The starting design, a minibinder of 83 residues, lay against a largely helical face of an AAA family ATPase from Coriobacteriia.

Target sequence: MLFILTGDIQIGKTRWLKSTCRKLAADGIPCAGVVAPGVWVPSEHGDANGFEKLGIDNLLLPQGERIPFARRRDLAQAEGMFDPNSQSAQIQLGWEISDDAIVQVNAHFDLIAARTHHNGRQSLLVVDELGRLELIRNQGLTSALALLDEGPNPAFPHALIVVRDVLVDPARERFAPSWGDPALVSPTQDAEEAIRRAFKATR

Starting binder sequence: PPGPPLTPSQEERILLASIQAHEILAEIYGGPPTYGDPNNEIKRAVAKAFADHPADIENVSDEELRRRVREGIEEARREREQQ

The predicted pose of the binder on its target:
Amino acid sequence: MLFILTGDIQIGKTRWLKSTCRKLAADGIPCAGVVAPGVWVPSEHGDANGFEKLGIDNLLLPQGERIPFARRRDLAQAEGMFDPNSQSAQIQLGWEISDDAIVQVNAHFDLIAARTHHNGRQSLLVVDELGRLELIRNQGLTSALALLDEGPNPAFPHALIVVRDVLVDPARERFAPSWGDPALVSPTQDAEEAIRRAFKATR
Amino acid sequence: PPGPPLTPSQEERILLASIQAHEILAEIYGGPPTYGDPNNEIKRAVAKAFADHPADIENVSDEELRRRVREGIEEARREREQQ
Repeated sequence: MLFILTGDIQIGKTRWLKSTCRKLAADGIPCAGVVAPGVWVPSEHGDANGFEKLGIDNLLLPQGERIPFARRRDLAQAEGMFDPNSQSAQIQLGWEISDDAIVQVNAHFDLIAARTHHNGRQSLLVVDELGRLELIRNQGLTSALALLDEGPNPAFPHALIVVRDVLVDPARERFAPSWGDPALVSPTQDAEEAIRRAFKATR
Repeated sequence: PPGPPLTPSQEERILLASIQAHEILAEIYGGPPTYGDPNNEIKRAVAKAFADHPADIENVSDEELRRRVREGIEEARREREQQ
């Protein structure tokens, strides 16, 4: 089953993802893929909690390596770190995504795909986040897209992807042929329970 | 049946092979491969092929691994050009 995590609560989403992956792993359901924690600082121009997001890291699962992935475009420009030839710059994202980081994360997904032929323990495939770069331009995390487009397999009978509300319909259109109609979930205990039920029902 | 679990050393070799394949293909085409590009499929197949025989690459230098990755890519590209 494919789960699409969407919603308006950005800080709560990452905390929920990390907690849910940890709980699932403790119950014998490993998670593989990526979680994208934000780099937050206190700010008078911040959100309702007084925080401002300056960047995005990728936390590679299951090994737990954390790599810098993106910076806000205005901050990258001010620091002289903006690359006008990057994938993110060419589609004018608000984030300067490191093309070198994209290569590293794609290699991680290629390794995940290669591991499906080794040790048949059922796992949750986690992809945080698929954005315009992936769903509109077929760029960015292309190895994650390829793995998802193949549909469920014995190693990954279920997947959880993070998608912004405006991209839910493109994501459903892309993945429904391989996964069936996705379950739309919010970062709640009900979503965690739905994932657990899907693993129990897997034969 | 699935093969034995990959060792951390074998996983590092496969990860590096995938990175090298990305670099070689990006060099050839002047940018990162897009999804659905046959060259992106070749990149993924390289990682899988090495995972199928992980002992063969575990003790291979980074330079020799890159050479094998390039050979696999070039062979697959020649096959497509014949079609």

The binder's N-terminal loop ran along target R115 and H117 to N119, and its first helix covered target V103, A107, D110 and L111. The following loop set Y35 among target N138, L145, A146, D149 and R174, while the second helix supplied K43, which formed a salt bridge with target D110. All structures and effects on binding described here were computed, not measured.

The first step, Y35D, left predicted affinity about the same. The tyrosine had made extensive contact, including hydrogen bonds to target D149 and the N138 backbone, whereas the aspartate found no lasting partner. Binder K43 also lost its salt bridge. New contacts, including a hydrogen bond from binder H22 to target D110, may have compensated. The starting design remained the template, the best design so far and the basis for the next replacement.

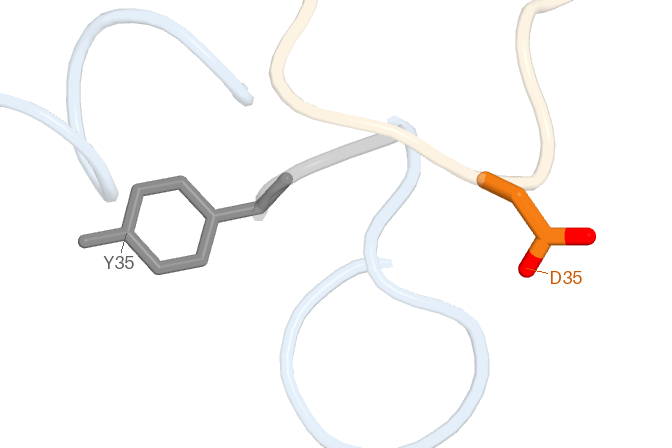
Y35D, with the old binder laid onto the new pose, the old side chain gray and the new one orange; target residues, blue in close-ups, are too distant to appear. Here and below, any dashes link polar atoms that lie close in one sampled model; only those that persist from model to model count as bonds in the text.

With H22R, in the first helix, predicted affinity fell sharply. The histidine had rested against target V103; the arginine kept that contact, reached N106 and hydrogen-bonded to T142 and S143. These gains did not account for the fall, although confining a long, charged side chain may have carried a cost.

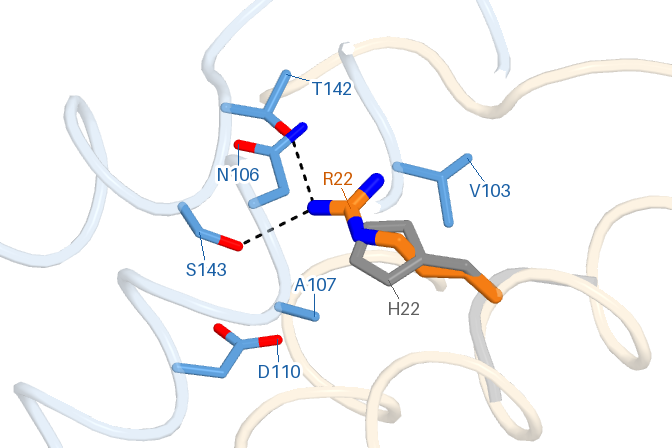
H22R with target V103, N106, A107, D110, T142 and S143.

The predicted effect of P5L, in the N-terminal loop, was negative. The leucine did not maintain the proline's contact with target N119, and farther away the salt bridge from binder K43 to target D110 was lost. Proline restricts the backbone and may have held this loop in a suitable shape.

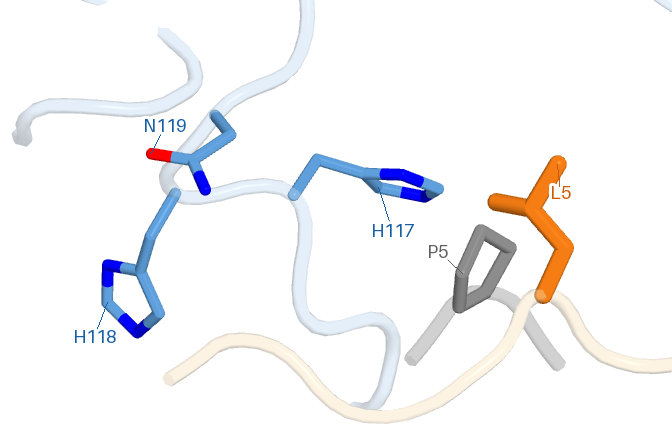
P5L beside target H117, H118 and N119.

The replacement A47R, in the second helix, had a strongly negative predicted effect. The alanine had only grazed target D110 and A114, and with arginine the binder could no longer be placed reliably. There was probably too little room for so large a side chain.

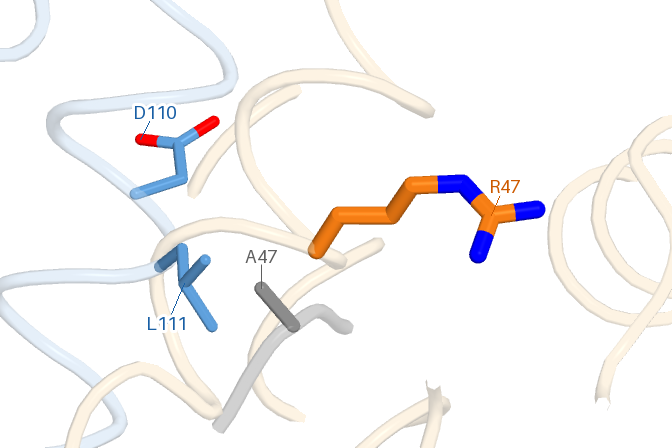
A47R, laid onto the earlier design's pose, with target D110 and L111.

P2K made no appreciable difference to predicted affinity and was not retained. Where the proline had leaned on target H118, the lysine used its backbone to hydrogen-bond to H117 and H118. Binder G3 meanwhile lost its own bond to target H117, suggesting that the loop had merely traded one attachment for another.

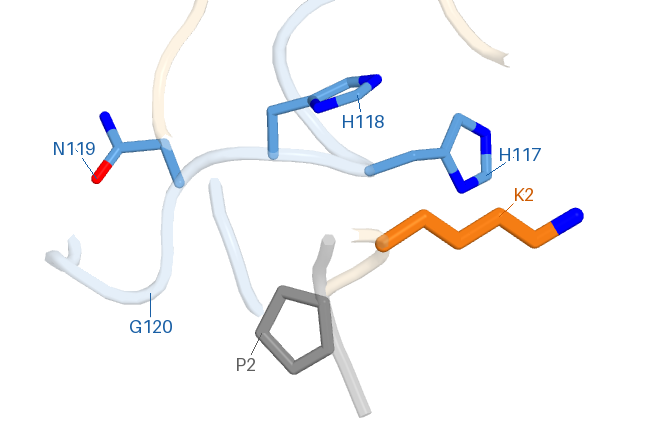
P2K alongside target H117, H118, N119 and G120.

Predicted affinity fell steeply with L6V, farther along the same loop. The leucine had spanned target R115 and H118, but the valine reached only H118. As both are hydrophobic, the length and shape of the side chain appeared to matter here.

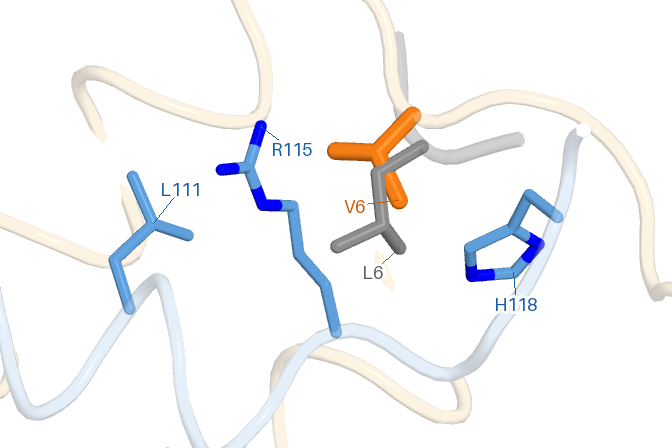
L6V with target L111, R115 and H118.

The next step paired I14L with S18A in the first helix, and the predicted effect was strongly negative. Leucine preserved the contact with target L111. Alanine stayed against target A107 but lost the serine's contact and hydrogen bond with D110. The missing hydroxyl was a plausible cause, though neither replacement was examined alone.

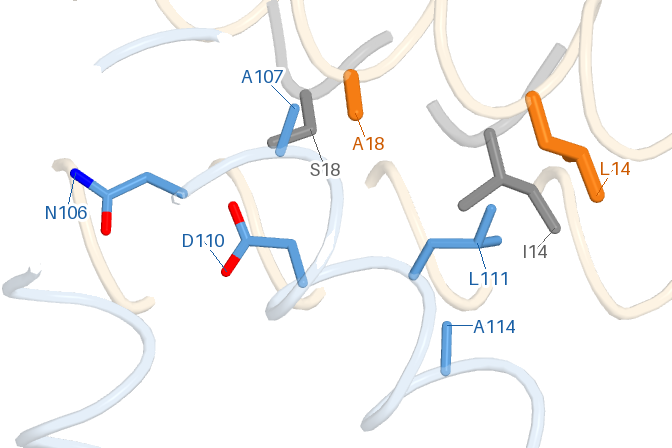
I14L and S18A facing target N106, A107, D110, L111 and A114.

L15E, also in the first helix, brought a large fall in predicted affinity. The leucine had lain against target A107 and L111, whereas the glutamate variant yielded no dependable binding arrangement. A carboxylate is costly to remove from water, and this nonpolar patch probably offered nothing in return.

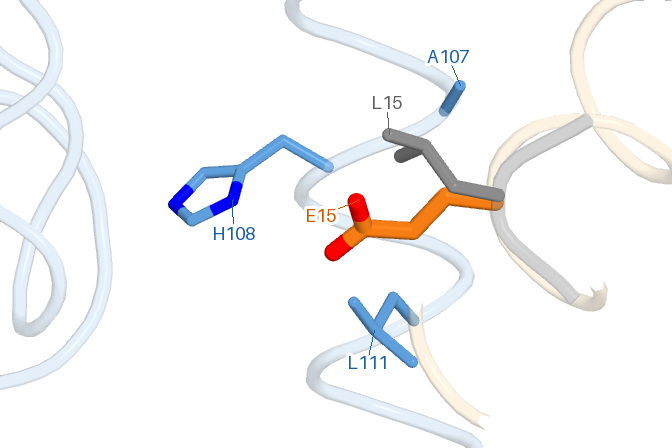
L15E, superimposed on the earlier design's pose, with target A107, H108 and L111.

With L15T at the same position, predicted affinity rose, and this variant became the template. The threonine kept the contact with target A107 and gave up L111, so the contacts alone did not explain the gain. Taken with the glutamate result, it suggested that a compact, uncharged residue suited the site.

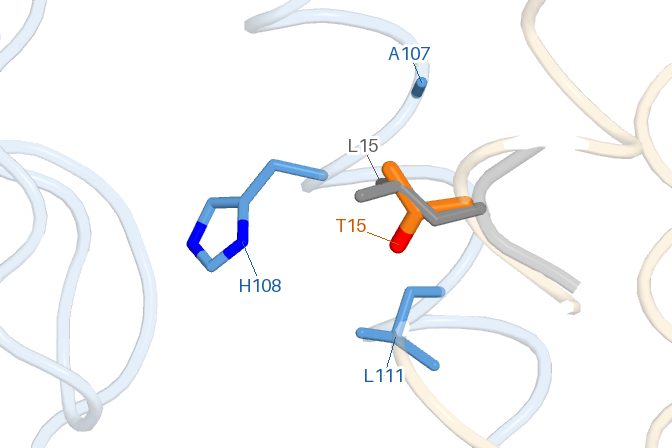
L15T with target A107, H108 and L111.

Together, G3D and E11Q had a neutral predicted effect, and the template was unchanged. In the template, the backbone of G3 bonded to that of target H117; aspartate added a backbone bond to N119 and contact with H118. In the first helix, glutamine stayed against target L111 but lost the glutamate's salt bridge to R115. A gain and a loss may have cancelled.

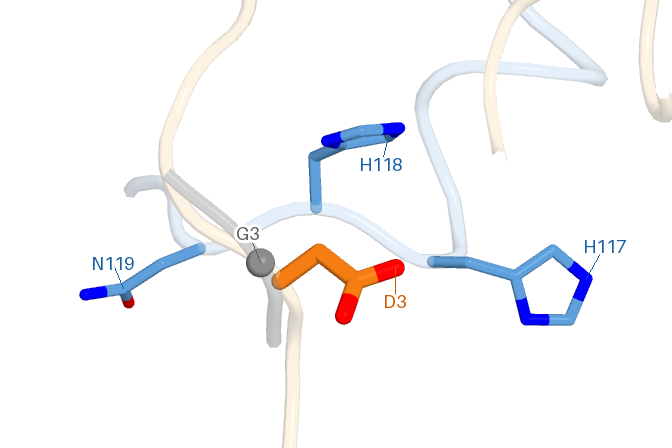
G3D next to target H117, H118 and N119.

P8E, near the start of the first helix, lowered predicted affinity. Neither residue engaged the target consistently, but the binder shifted. Its T15 left target A107 and its K43 lost the bonds to D110 and S143, while its H22 and N39 found new partners. The proline may have acted indirectly, by setting the angle between loop and helix.

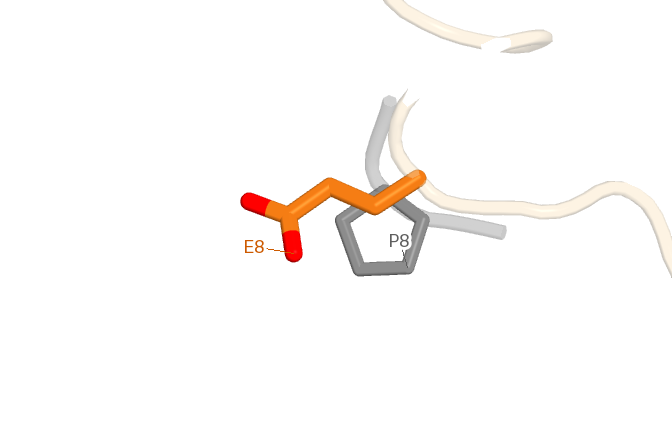
P8E, with no target residue near enough to be drawn.

For G3L the predicted effect was positive, and the replacement joined L15T in the template. Leucine retained the backbone bond to target H117, added one to N119 and settled against H118, although a salt bridge between binder R44 and target E150 was lost. Aspartate had made the same local contacts, consistent with a side chain here being useful and E11Q having masked the benefit. Alternatively, a nonpolar group may simply have suited the histidine ring better.

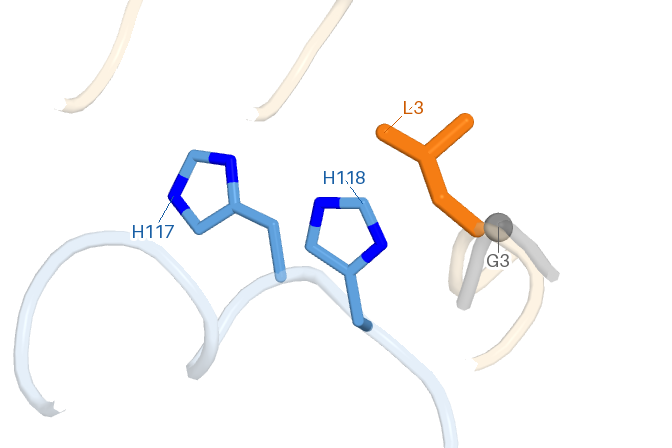
G3L with target H117 and H118.

Predicted affinity held steady with T34D, in the loop after the first helix, and the replacement was not kept. The threonine's contact with target Q139 disappeared, while binder R44 regained its salt bridge to target E150. Either the Q139 contact contributed little or the salt bridge made up for it.

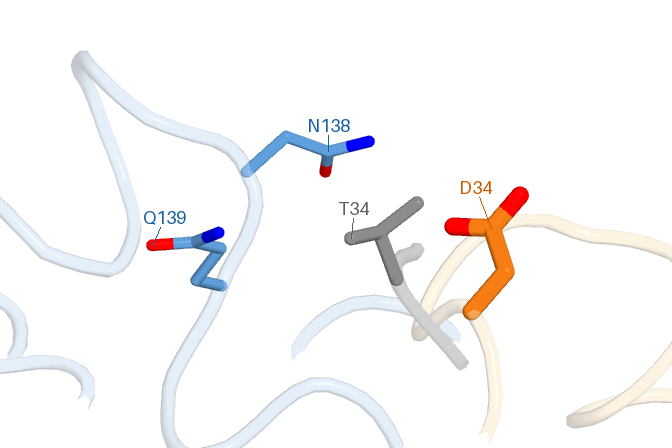
T34D near target N138 and Q139.

P33L and V46I, introduced together, raised predicted affinity, and both passed into the template. Neither original residue had been in sustained contact with the target. In the loop, L33 just brushed target T142, while I46 in the second helix remained without a partner. Binder N40 gained a hydrogen bond to target T142, so the benefit may have come from a subtle adjustment of the binder, which could not be assigned to either replacement.

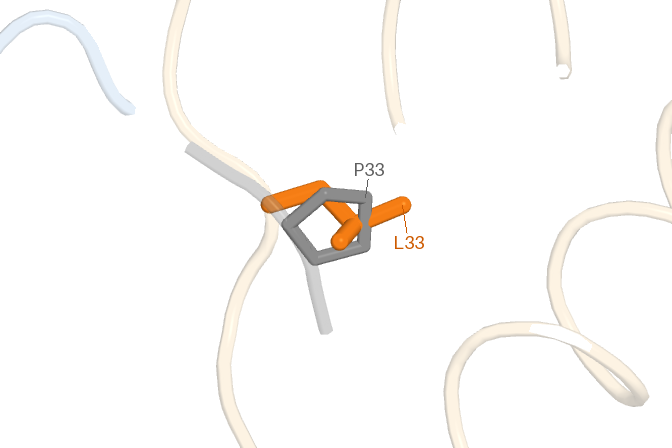
P33L, with no target residue within drawing distance.

D52Q, in the second helix, left predicted affinity essentially level, and the template stood. The aspartate had made glancing contact with target H117 and H118, which the glutamine did not sustain. Binder K48 exchanged its hydrogen bond to target H117 for contact with A114 and a salt bridge to E150, apparently an even trade.

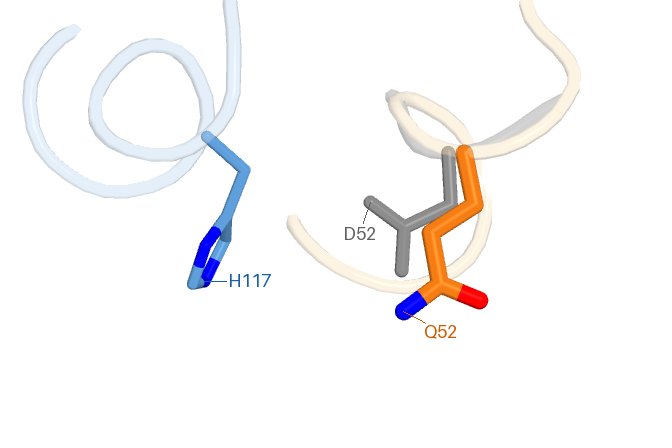
D52Q beside target H117.

Combining P4A with E11V made predicted affinity fall markedly. Alanine lost the proline's backbone hydrogen bond to target H118, and valine kept contact with L111 but could not form the salt bridge to R115. The binder shifted, and its P2, L3 and P5 lost their interactions with target N119. Loss of that salt bridge had been tolerated in the step containing E11Q, which pointed toward a loosened loop, but valine is also a poor helix former and the two effects were not separated.

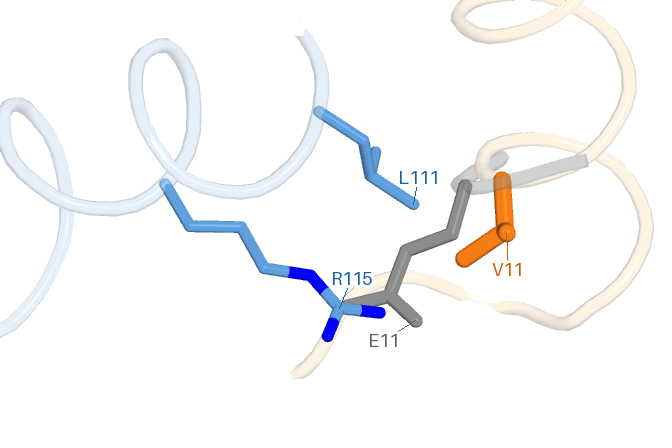
E11V with target L111 and R115.

The best design overall carried G3L, L15T, P33L and V46I. Its predicted affinity was far above that of the starting design, and its interface was modelled with confidence.

Final binder sequence: PPLPPLTPSQEERITLASIQAHEILAEIYGGPLTYGDPNNEIKRAIAKAFADHPADIENVSDEELRRRVREGIEEARREREQQ

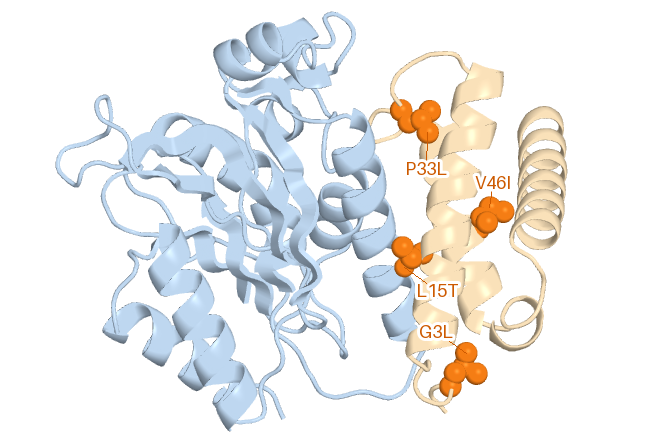
The whole final complex, with the target pale blue, the binder pale orange and the side chains that differ from the start shown as orange spheres.

Against this target, the predictions favored an N-terminal loop that hydrogen-bonded through its backbone to target H117, H118 and N119, with leucine at binder position 3 against H118 and leucine at position 6 reaching R115. They also favored prolines at binder positions 5 and 8, and possibly 4. Along the first helix, the preferred surface met target V103, A107 and L111 with I14, I19, H22 and a compact, uncharged T15, while E11 paired with target R115. Target D110 was met by a hydroxyl at binder position 18 and a positive charge at 43, though neither was tested in isolation. Binder L33 and I46 were favored as a pair, and positions 2, 34, 52 and even the well-connected 35 tolerated the replacements tried. The predictions argued against arginine at binder positions 22 and 47, a negative charge at 15, a shorter side chain at 6, and the pairings of I14L with S18A and P4A with E11V.